# Meeting a Greasy Helical Surface: A Nanobody on a LapB-Family Domain

A protein surface built from helices can offer a binder plenty of hydrophobic area but few polar handles. This site is of that kind. Leucines, valines and an isoleucine line it, a tryptophan offers a broad aromatic face, and an arginine supplies positive charge. A binder must cover the greasy area with side chains that fit, and place its polar groups where they find partners.

The target is the LapB rubredoxin metal binding domain-containing protein from Candidatus Tectomicrobia. The binder is a nanobody, numbered sequentially along its chain. All structures and binding effects here are computed predictions; no binder was made or tested in a laboratory.

Target sequence: MADENLTSPSPLRCPTCGAADQTGDTCRRCRSDLRLLQRLEADRAAELRVLARALVAGQWPEALLAAQYIHTLRQDDMSFRILGVCQLLSGQIETASATYQQHRTEIPPLS

Starting nanobody, the first template: QVQLQESGGGLVQPGGSLRLSCAASGTSYNIYLMGWYRQAPGKERELVASILMDFLEYYAESVEGRFTISRDNVKNTLYLQMNSLKPEDTAMYYCRDIYRDSWGQGTQVTVSS

Predicted complex (target, then binder):
Amino acid sequence: MADENLTSPSPLRCPTCGAADQTGDTCRRCRSDLRLLQRLEADRAAELRVLARALVAGQWPEALLAAQYIHTLRQDDMSFRILGVCQLLSGQIETASATYQQHRTEIPPLS
Amino acid sequence: QVQLQESGGGLVQPGGSLRLSCAASGTSYNIYLMGWYRQAPGKERELVASILMDFLEYYAESVEGRFTISRDNVKNTLYLQMNSLKPEDTAMYYCRDIYRDSWGQGTQVTVSS
């Protein structure tokens, strides 16, 4: 079963106090304004749709650009995997290998 | 050369469920980018859902929350679980290997009282 859903935003963590699972405009614990963070996550979700359209259309360079932007907005397990596969689709095998090694170093699979 | 064979279509009442299968043969996959498309009478073929490897799924807005794409790497089979079916889902459904631009022959889904 795939764990990622392009149409659902990721749960937010308050950058001020660390409280998890934020869904509103303000942190439930410390009342910090979360609107900039929500905008960035919305931009990331929108770019995932751009990526999906490029992939279906076989536009590998456009898919790679979208993957790079998603990765810039926030690095996580999904963004590393997307970037690596888009590098492979674009024929960048050694770059994809480097992305895979960085992924394992920065986002260990289990503890 | 990839050969794709769909199955699992049929006649179902509104609100019902079906699971489509797409068996792939003829090659092993290093890049897995697959999709389900559908074509209703008089309409153009449209993307319903796609999956990249085992981790990135995309759904058309009209089916989001009702359909689930998945794969079985051991059986080399792509699935489409279709729940809460509506008459508007009536179409011929096609499996496609998007990376290799290869199509199956289709399986009919009919949602009718």
């Amino acid at each position: 079963m795939a764990d990622e859903n392009l149409t659902s935003p990721s749960p937010l963590r308050c950058p001020t106090c660390g409280a998890a699972d934020q869904t509103g405009d303000t942190c439930r614990r410390c009342r910090s304004d979360l609107r900039l963070l929500q905008r960035l996550e919305a931009d990331r979700a929108a770019e995932l749709r751009v990526l999906a359209r490029a992939l279906v259309a076989g536009q590998w360079p456009e898919a790679l650009l979208a993957a790079q932007y998603i990765h810039t907005l926030r690095q996580d397990d999904m963004s590393f995997r997307i970037l690596g596969v888009c590098q492979l689709l674009s024929g960048q095998i050694e770059t994809a290998s480097a992305t895979y090694q960085q992924h394992r170093t920065e986002i260990p699979p289990l503890s | 050369q990839v050969q794709l064979q769909e199955s699992g279509g049929g006649l179902v009442q509104p609100g019902g469920s079906l699971r489509l299968s797409c068996a792939a043969s003829g090659t092993s996959y290093n890049i897995y980018l697959m999709g389900w498309y559908r074509q209703a009478p008089g309409k153009e073929r449209e993307l319903v859902a796609s999956i990249l490897m085992d981790f990135l799924e995309y759904y058309a807005e009209s089916v989001e929350g009702r359909f689930t794409i998945s794969r079985d790497n051991v059986k080399n089979t792509l699935y489409l679980q279709m729940n809460s079916l509506k008459p508007e889902d009536t179409a011929m459904y096609y499996c496609r290997d998007i990376y290799r631009d290869s199509w199956g022959q289709g399986t009919q889904v009919t949602v009718s009282s």

In the starting model, binder I31 and L33 in CDR1 meet target L88, L89, L55 and W60. CDR2 lies over target L6, A52, I82 and V85, with binder D54 in a salt bridge to target R81. In CDR3, I98 covers target V56 and Y99 meets W60 and L89.

## CDR2 over the helices

The first trial combines L52I and E57L. In the template, L52 packs against target V85, while E57 only grazes L6. The L52I/E57L variant's engagement with the target likely fades, by a large margin. Its model gives no dependable placement for either new side chain, so the contacts cannot explain the drop. The template stays.

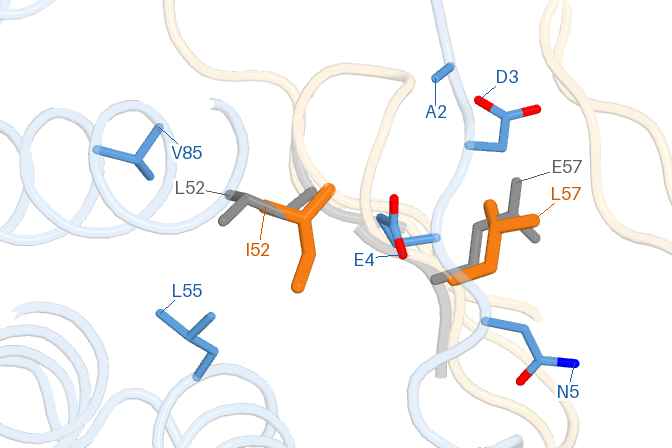
Binder mutations L52I and E57L near target L55 and V85, with the old side chains gray, the new ones orange and the target's residues blue. The close-ups each come from a single predicted structure, whose polar contacts are dashed; the text follows the consensus of the predictions, so the two can differ.

The next trial pairs Y32L in CDR1 with Y58D in CDR2. Y32 has no steady target contact; Y58 rests on target L6 and A52. The binder bearing Y32L and Y58D is predicted to stick to the target better than the template, and becomes the new one. D58 keeps A52 and forms a salt bridge with target R53, a plausible benefit from opposite charges. L32 finds no steady contact. Nearby, L52 gains L55 and F55 gains L6, while L56 loses I82.

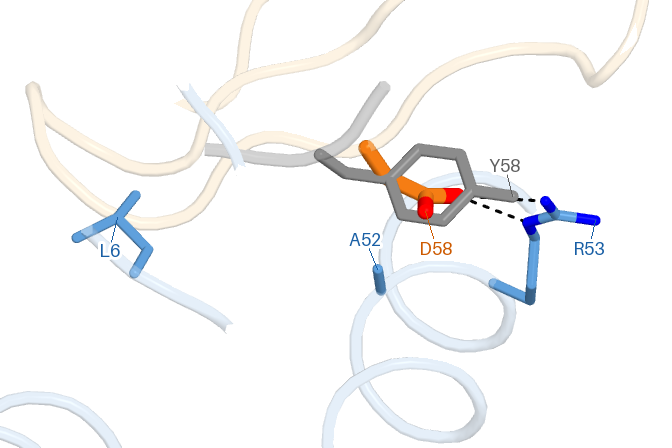
Binder mutation Y58D beside target L6, A52 and R53.

Now D58Y restores the tyrosine, together with I98D in CDR3. D58 holds target A52 and R53, and I98 covers V56. With D58Y and I98D, the binder is expected to bind far less tightly, so the template is kept. No reliable new contacts can be read. One likely reason is that I98D puts a charge against hydrophobic V56, but D58Y may contribute too.

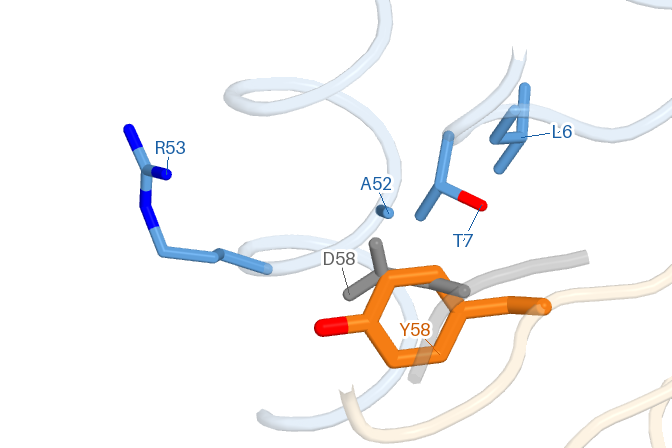
Binder mutation D58Y beside target L6, T7, A52 and R53.

D54V and D58R then alter two acids at once: D54, paired with target R81, and D58, paired with R53 and touching A52. The D54V/D58R variant's engagement with the target likely fades badly, and the template stands. The new side chains have no trustworthy position. Charge offers a probable reason: the variant gives up two acids near target arginines and adds a positive group.

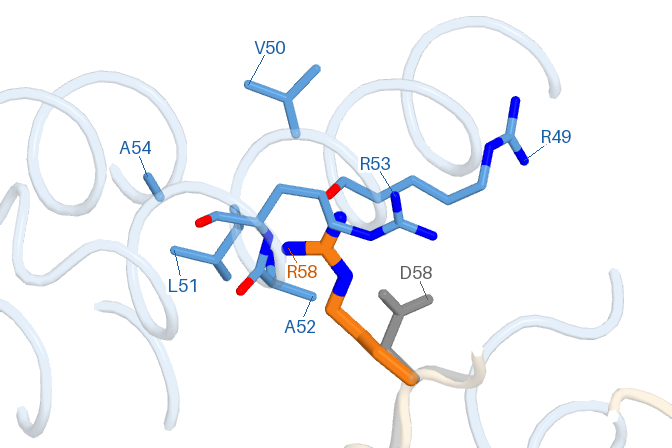
Binder mutation D58R, laid onto the earlier design's pose, near target A52 and R53.

M53W and L56M keep both positions hydrophobic. M53 merely brushes target V85; L56 packs against L6, L48 and L51. The binder bearing M53W and L56M is predicted to stick to the target worse than the template, which is retained. W53 finds no steady partner. M56 touches L6, L51, M78 and I82, and F55 trades L6 for V85. The salt bridges from D54 to R81 and from D58 to R53 both disappear, which may outweigh the new packing.

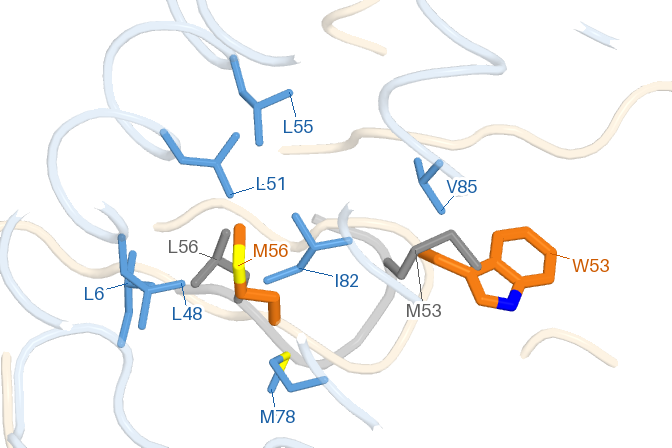
Binder mutations M53W and L56M among target L6, L51, M78, I82 and V85.

## CDR3 beside W60

This trial joins E57P in CDR2 to Y99K in CDR3. E57 grazes target L6, while Y99 packs on W60 and L89. With E57P and Y99K, the binder is expected to bind more tightly, and both mutations enter the template. K99 keeps W60 and L89, and its side chain adds a hydrogen bond to the backbone of L89, a likely advantage. P57 has no steady contact. L56 exchanges L51 for I82, F55 leaves L6, and D58 loses its salt bridge with R53, so that bridge is not essential to the prediction.

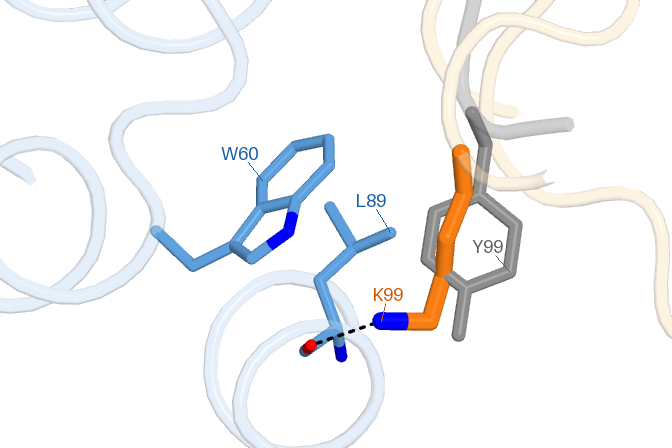
Binder mutation Y99K beside target W60 and L89.

L56V and I98L are both modest changes in hydrophobic shape. L56 packs on target I82, and I98 on V56. The L56V/I98L variant's engagement with the target likely fades, and steeply; the template is unchanged. Yet V56 still meets I82 and L98 still meets target V56. The listed contacts do not account for so large a loss.

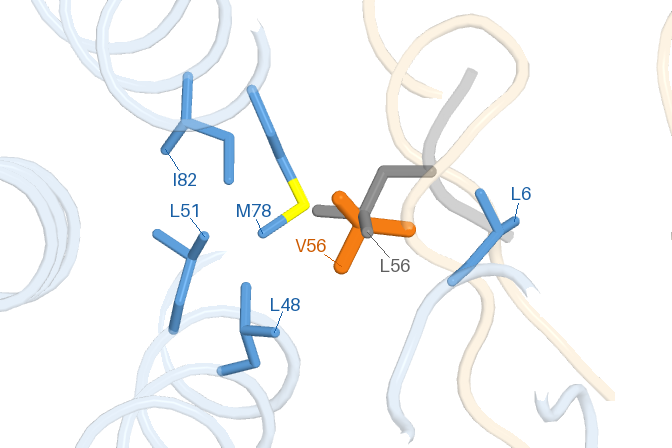
Binder mutation L56V near target L6, L48, L51, M78 and I82.

L52F enlarges a CDR2 side chain while K99N shortens one in CDR3. L52 packs on target L55 and V85; K99 holds W60 and L89, including the latter's backbone. The binder bearing L52F and K99N is predicted to stick to the target worse than the template, which remains in place. F52 retains L55 and V85, but N99 only skims W60. The binder also shifts: L33 swaps W60 for V56, L56 swaps I82 for L51, M53 leaves V85, and D58 regains R53. The shorter asparagine's lost contacts are a reasonable suspect.

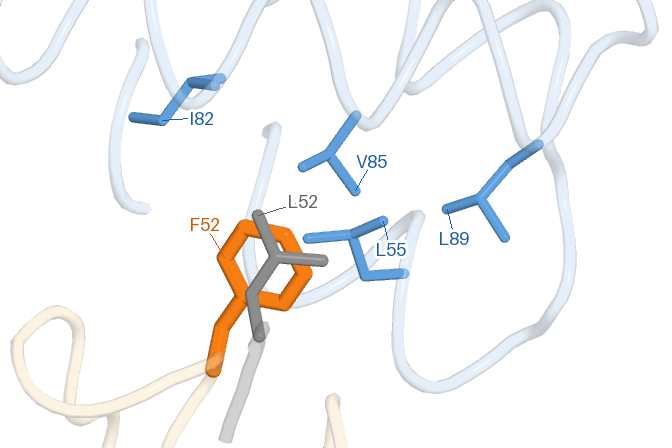
Binder mutation L52F among target L55, I82, V85 and L89.

## CDR1 along the hydrophobic face

L32A and L33Y change neighbors in CDR1. In the current template, L32 packs on target V85, L88 and L89, and L33 on L55 and W60. With L32A and L33Y, the binder is expected to bind much less tightly, so neither is adopted. The model does not settle on new contacts. Alanine offers far less hydrophobic surface than leucine, which may be part of the cause, but L33Y cannot be judged separately.

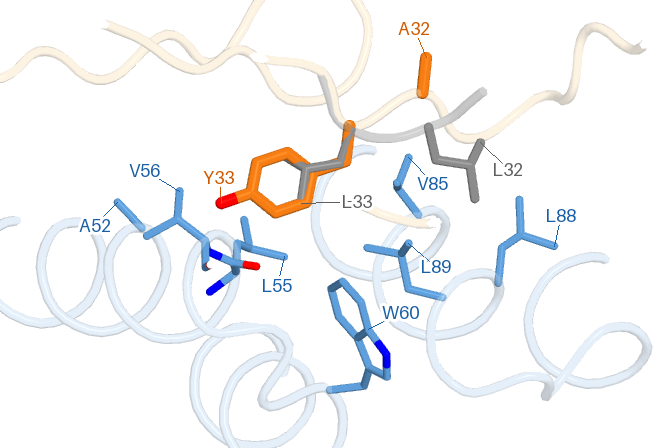
Binder mutations L32A and L33Y, laid onto the earlier design's pose, near target L55, W60, V85, L88 and L89.

L33I reshapes the same CDR1 position, and L56F brings an aromatic ring to CDR2. L33 meets target L55 and W60; L56 meets I82. The L33I/L56F variant's engagement with the target likely intensifies, and it becomes the template. F56 reaches T7, L48, L51, A52, L55 and I82, so its larger hydrophobic surface probably helps. I33 keeps W60 but gives up L55. As the binder shifts, L52 gains I82 and F55 loses M78.

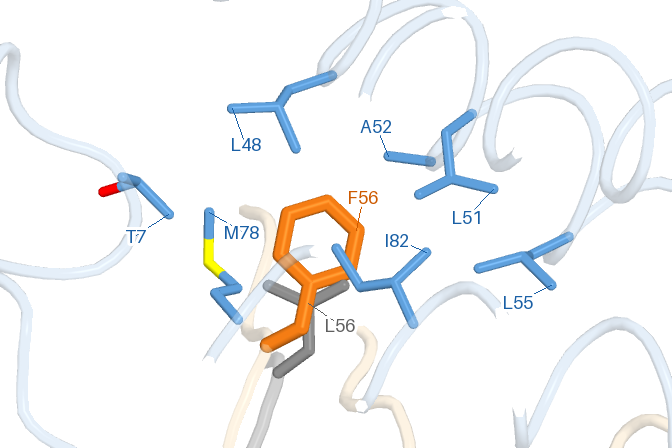
Binder mutation L56F among target T7, L48, L51, A52, L55 and I82.

L32S makes CDR1 more polar, and P57R adds charge to CDR2. L32 packs on target V85 and L89, while P57 just grazes T7. The binder bearing L32S and P57R is predicted to stick to the target about as well as the template, which is not replaced. S32 and R57 have no steady contacts. Binder I31 now covers V85, L88 and L89, perhaps compensating for the lost leucine. Against that, L52 loses I82, M53 loses V85, and K99 loses its hydrogen bond.

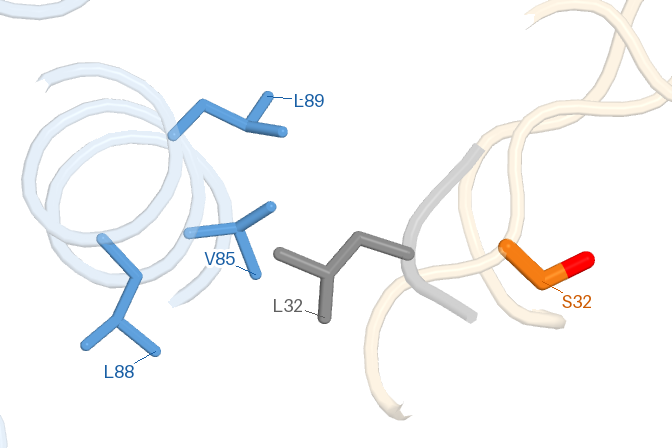
Binder mutation L32S near target V85, L88 and L89.

I33M and K99N address both sides of W60. I33 packs on this target tryptophan; K99 packs on it and L89, with a hydrogen bond to the L89 backbone. With I33M and K99N, the binder is expected to bind far less tightly, and the template holds. M33 moves to A52, L55 and V56, and N99 retains only L89. Losing W60 at both positions is a likely cost. The binder shifts as well: L32 trades L89 for L55 and I82, M53 gains R81, L47 leaves V56, and L52 leaves L55.

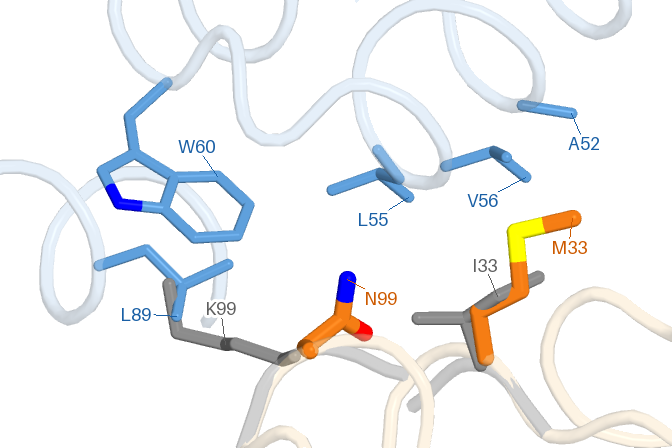
Binder mutations I33M and K99N, with the old binder laid onto the new pose, near target A52, L55, V56, W60 and L89.

## The center of CDR2

L52W and D58Q change a buried contact and a more polar one. L52 packs on target L55, I82 and V85; D58 now touches only A52. The L52W/D58Q variant's engagement with the target likely fades sharply, leaving the template as it was. No dependable new contacts emerge. Tryptophan is much bulkier than leucine and may fit poorly, though D58Q could also matter.

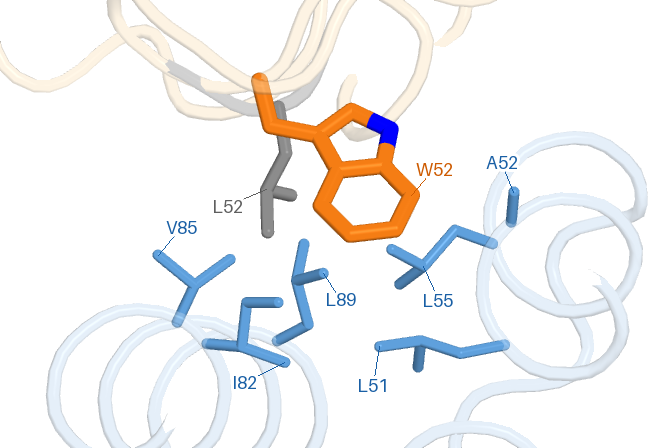
Binder mutation L52W among target L55, I82 and V85.

L52E and D54R place new charges in CDR2. L52 has the same three hydrophobic partners, whereas D54 no longer makes a steady target contact. The binder bearing L52E and D54R is predicted to stick to the target far worse than the template, which is kept. The side chains cannot be placed reliably. A charged glutamate among hydrophobic residues is a probable liability.

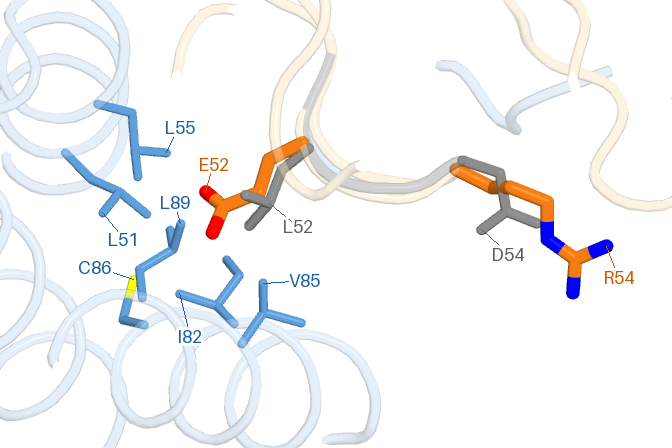
Binder mutations L52E and D54R, laid onto the earlier design's pose, near target L55, I82 and V85.

## CDR3 and its neighbors

R96F and I98Q exchange polar and hydrophobic character within CDR3. R96 grazes target V56, and I98 packs on it. With R96F and I98Q, the binder is expected to bind less tightly, so the template persists. F96 takes over V56, while Q98 turns to W60 and L89. In the shifted pose, L32 trades L89 for L55 and I82, I33 trades W60 for A52, and L52 loses L55. Polar glutamine may suit this greasy area less well than isoleucine.

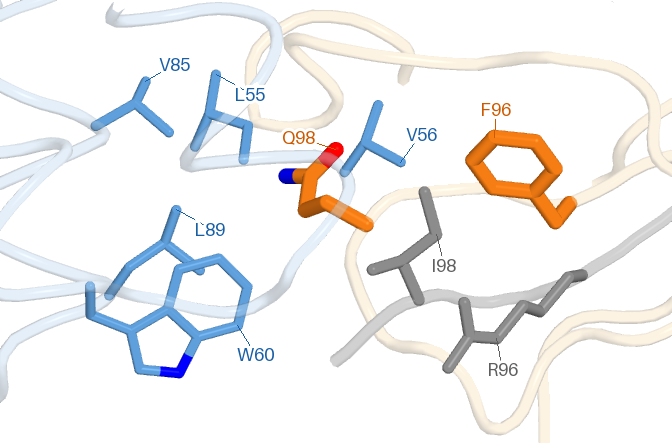
Binder mutations R96F and I98Q near target V56, W60 and L89.

F55E in CDR2 accompanies R96M in CDR3. F55 packs on target R81, I82 and V85; R96 grazes V56. The F55E/R96M variant's engagement with the target likely fades drastically, and the template survives. E55 barely meets M78, and M96 has no steady contact. The lost aromatic packing is a likely cause. Binder N30 gains a hydrogen bond to R81, but the pose shifts: L32 swaps L89 for L55, I33 swaps W60 for A52, and L52 leaves L55.

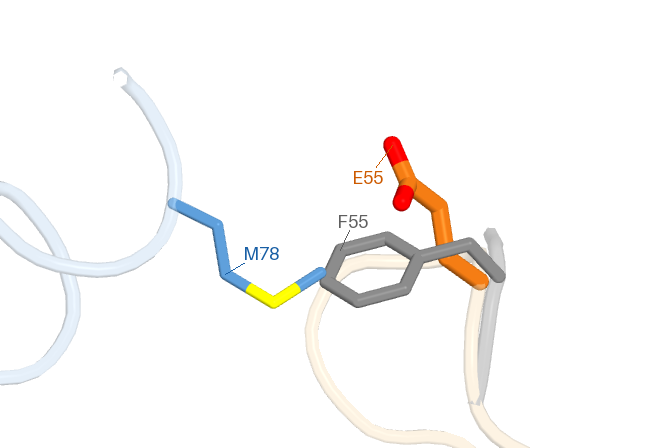
Binder mutation F55E near target M78, with the old binder laid onto the new pose.

S50I adds hydrophobic bulk to CDR2, and K99Y returns an aromatic ring to CDR3. S50 grazes target V56; K99 packs on W60 and L89 and bonds to the L89 backbone. The binder bearing S50I and K99Y is predicted to stick to the target worse than the template, which again stays. I50 packs on V56, and Y99 keeps W60 and L89, but without the hydrogen bond. I33 loses W60 and I98 loses V56. Those losses may outweigh the contact I50 gains.

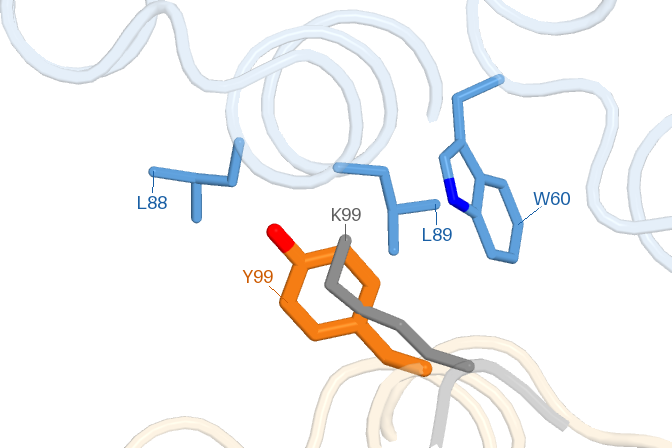
Binder mutation K99Y beside target W60, L88 and L89.

The best design overall is therefore the template formed with L33I and L56F. It also carries Y32L, Y58D, E57P and Y99K, and its predicted binding is far better than the starting nanobody's.

Final nanobody: QVQLQESGGGLVQPGGSLRLSCAASGTSYNILIMGWYRQAPGKERELVASILMDFFPDYAESVEGRFTISRDNVKNTLYLQMNSLKPEDTAMYYCRDIKRDSWGQGTQVTVSS

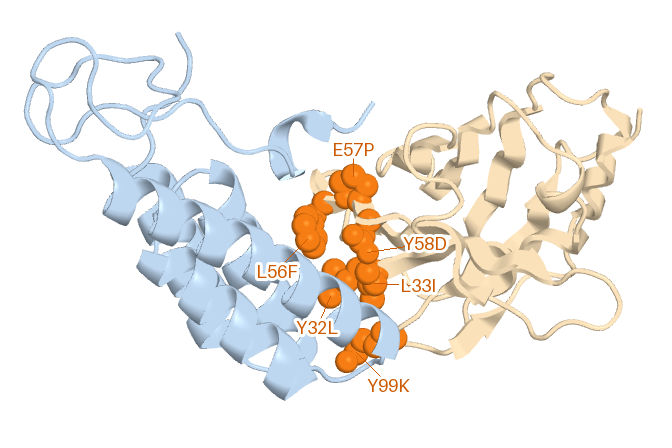
The whole final complex, with the target pale blue, the binder pale orange and the side chains that differ from the start shown as orange spheres.

## What this target wants from a binder

The predictions favor a hydrophobic CDR2 core. Position 52 prefers leucine: isoleucine, phenylalanine, tryptophan and glutamate all appear in weaker variants. Position 56 favors phenylalanine, which spans several target helical residues; methionine and valine fare worse in their pairs. Phenylalanine at 55 covers target R81, I82 and V85, and glutamate looks like a poor substitute.

Around target W60, isoleucine at 33 and lysine at 99 are favored. Lysine combines packing with a hydrogen bond to L89; tyrosine and asparagine do less well in the combinations tried. Isoleucine at 98 suits target V56 better than aspartate, leucine or glutamine appear to. Leucine at 32 is useful but not strictly required, since serine is tolerated when I31 takes over its contacts.

Aspartate at 58 is the favored choice, although its salt bridge with R53 comes and goes. Keeping aspartate at 54 is also prudent, even though its bridge to R81 is absent from the final model. Position 57 makes little contact, and proline is acceptable there.

Above all, avoid placing charge in the hydrophobic core, or assuming that a larger side chain will always fill it better. Because every trial changes two residues, these single-position preferences remain inferences, not isolated effects.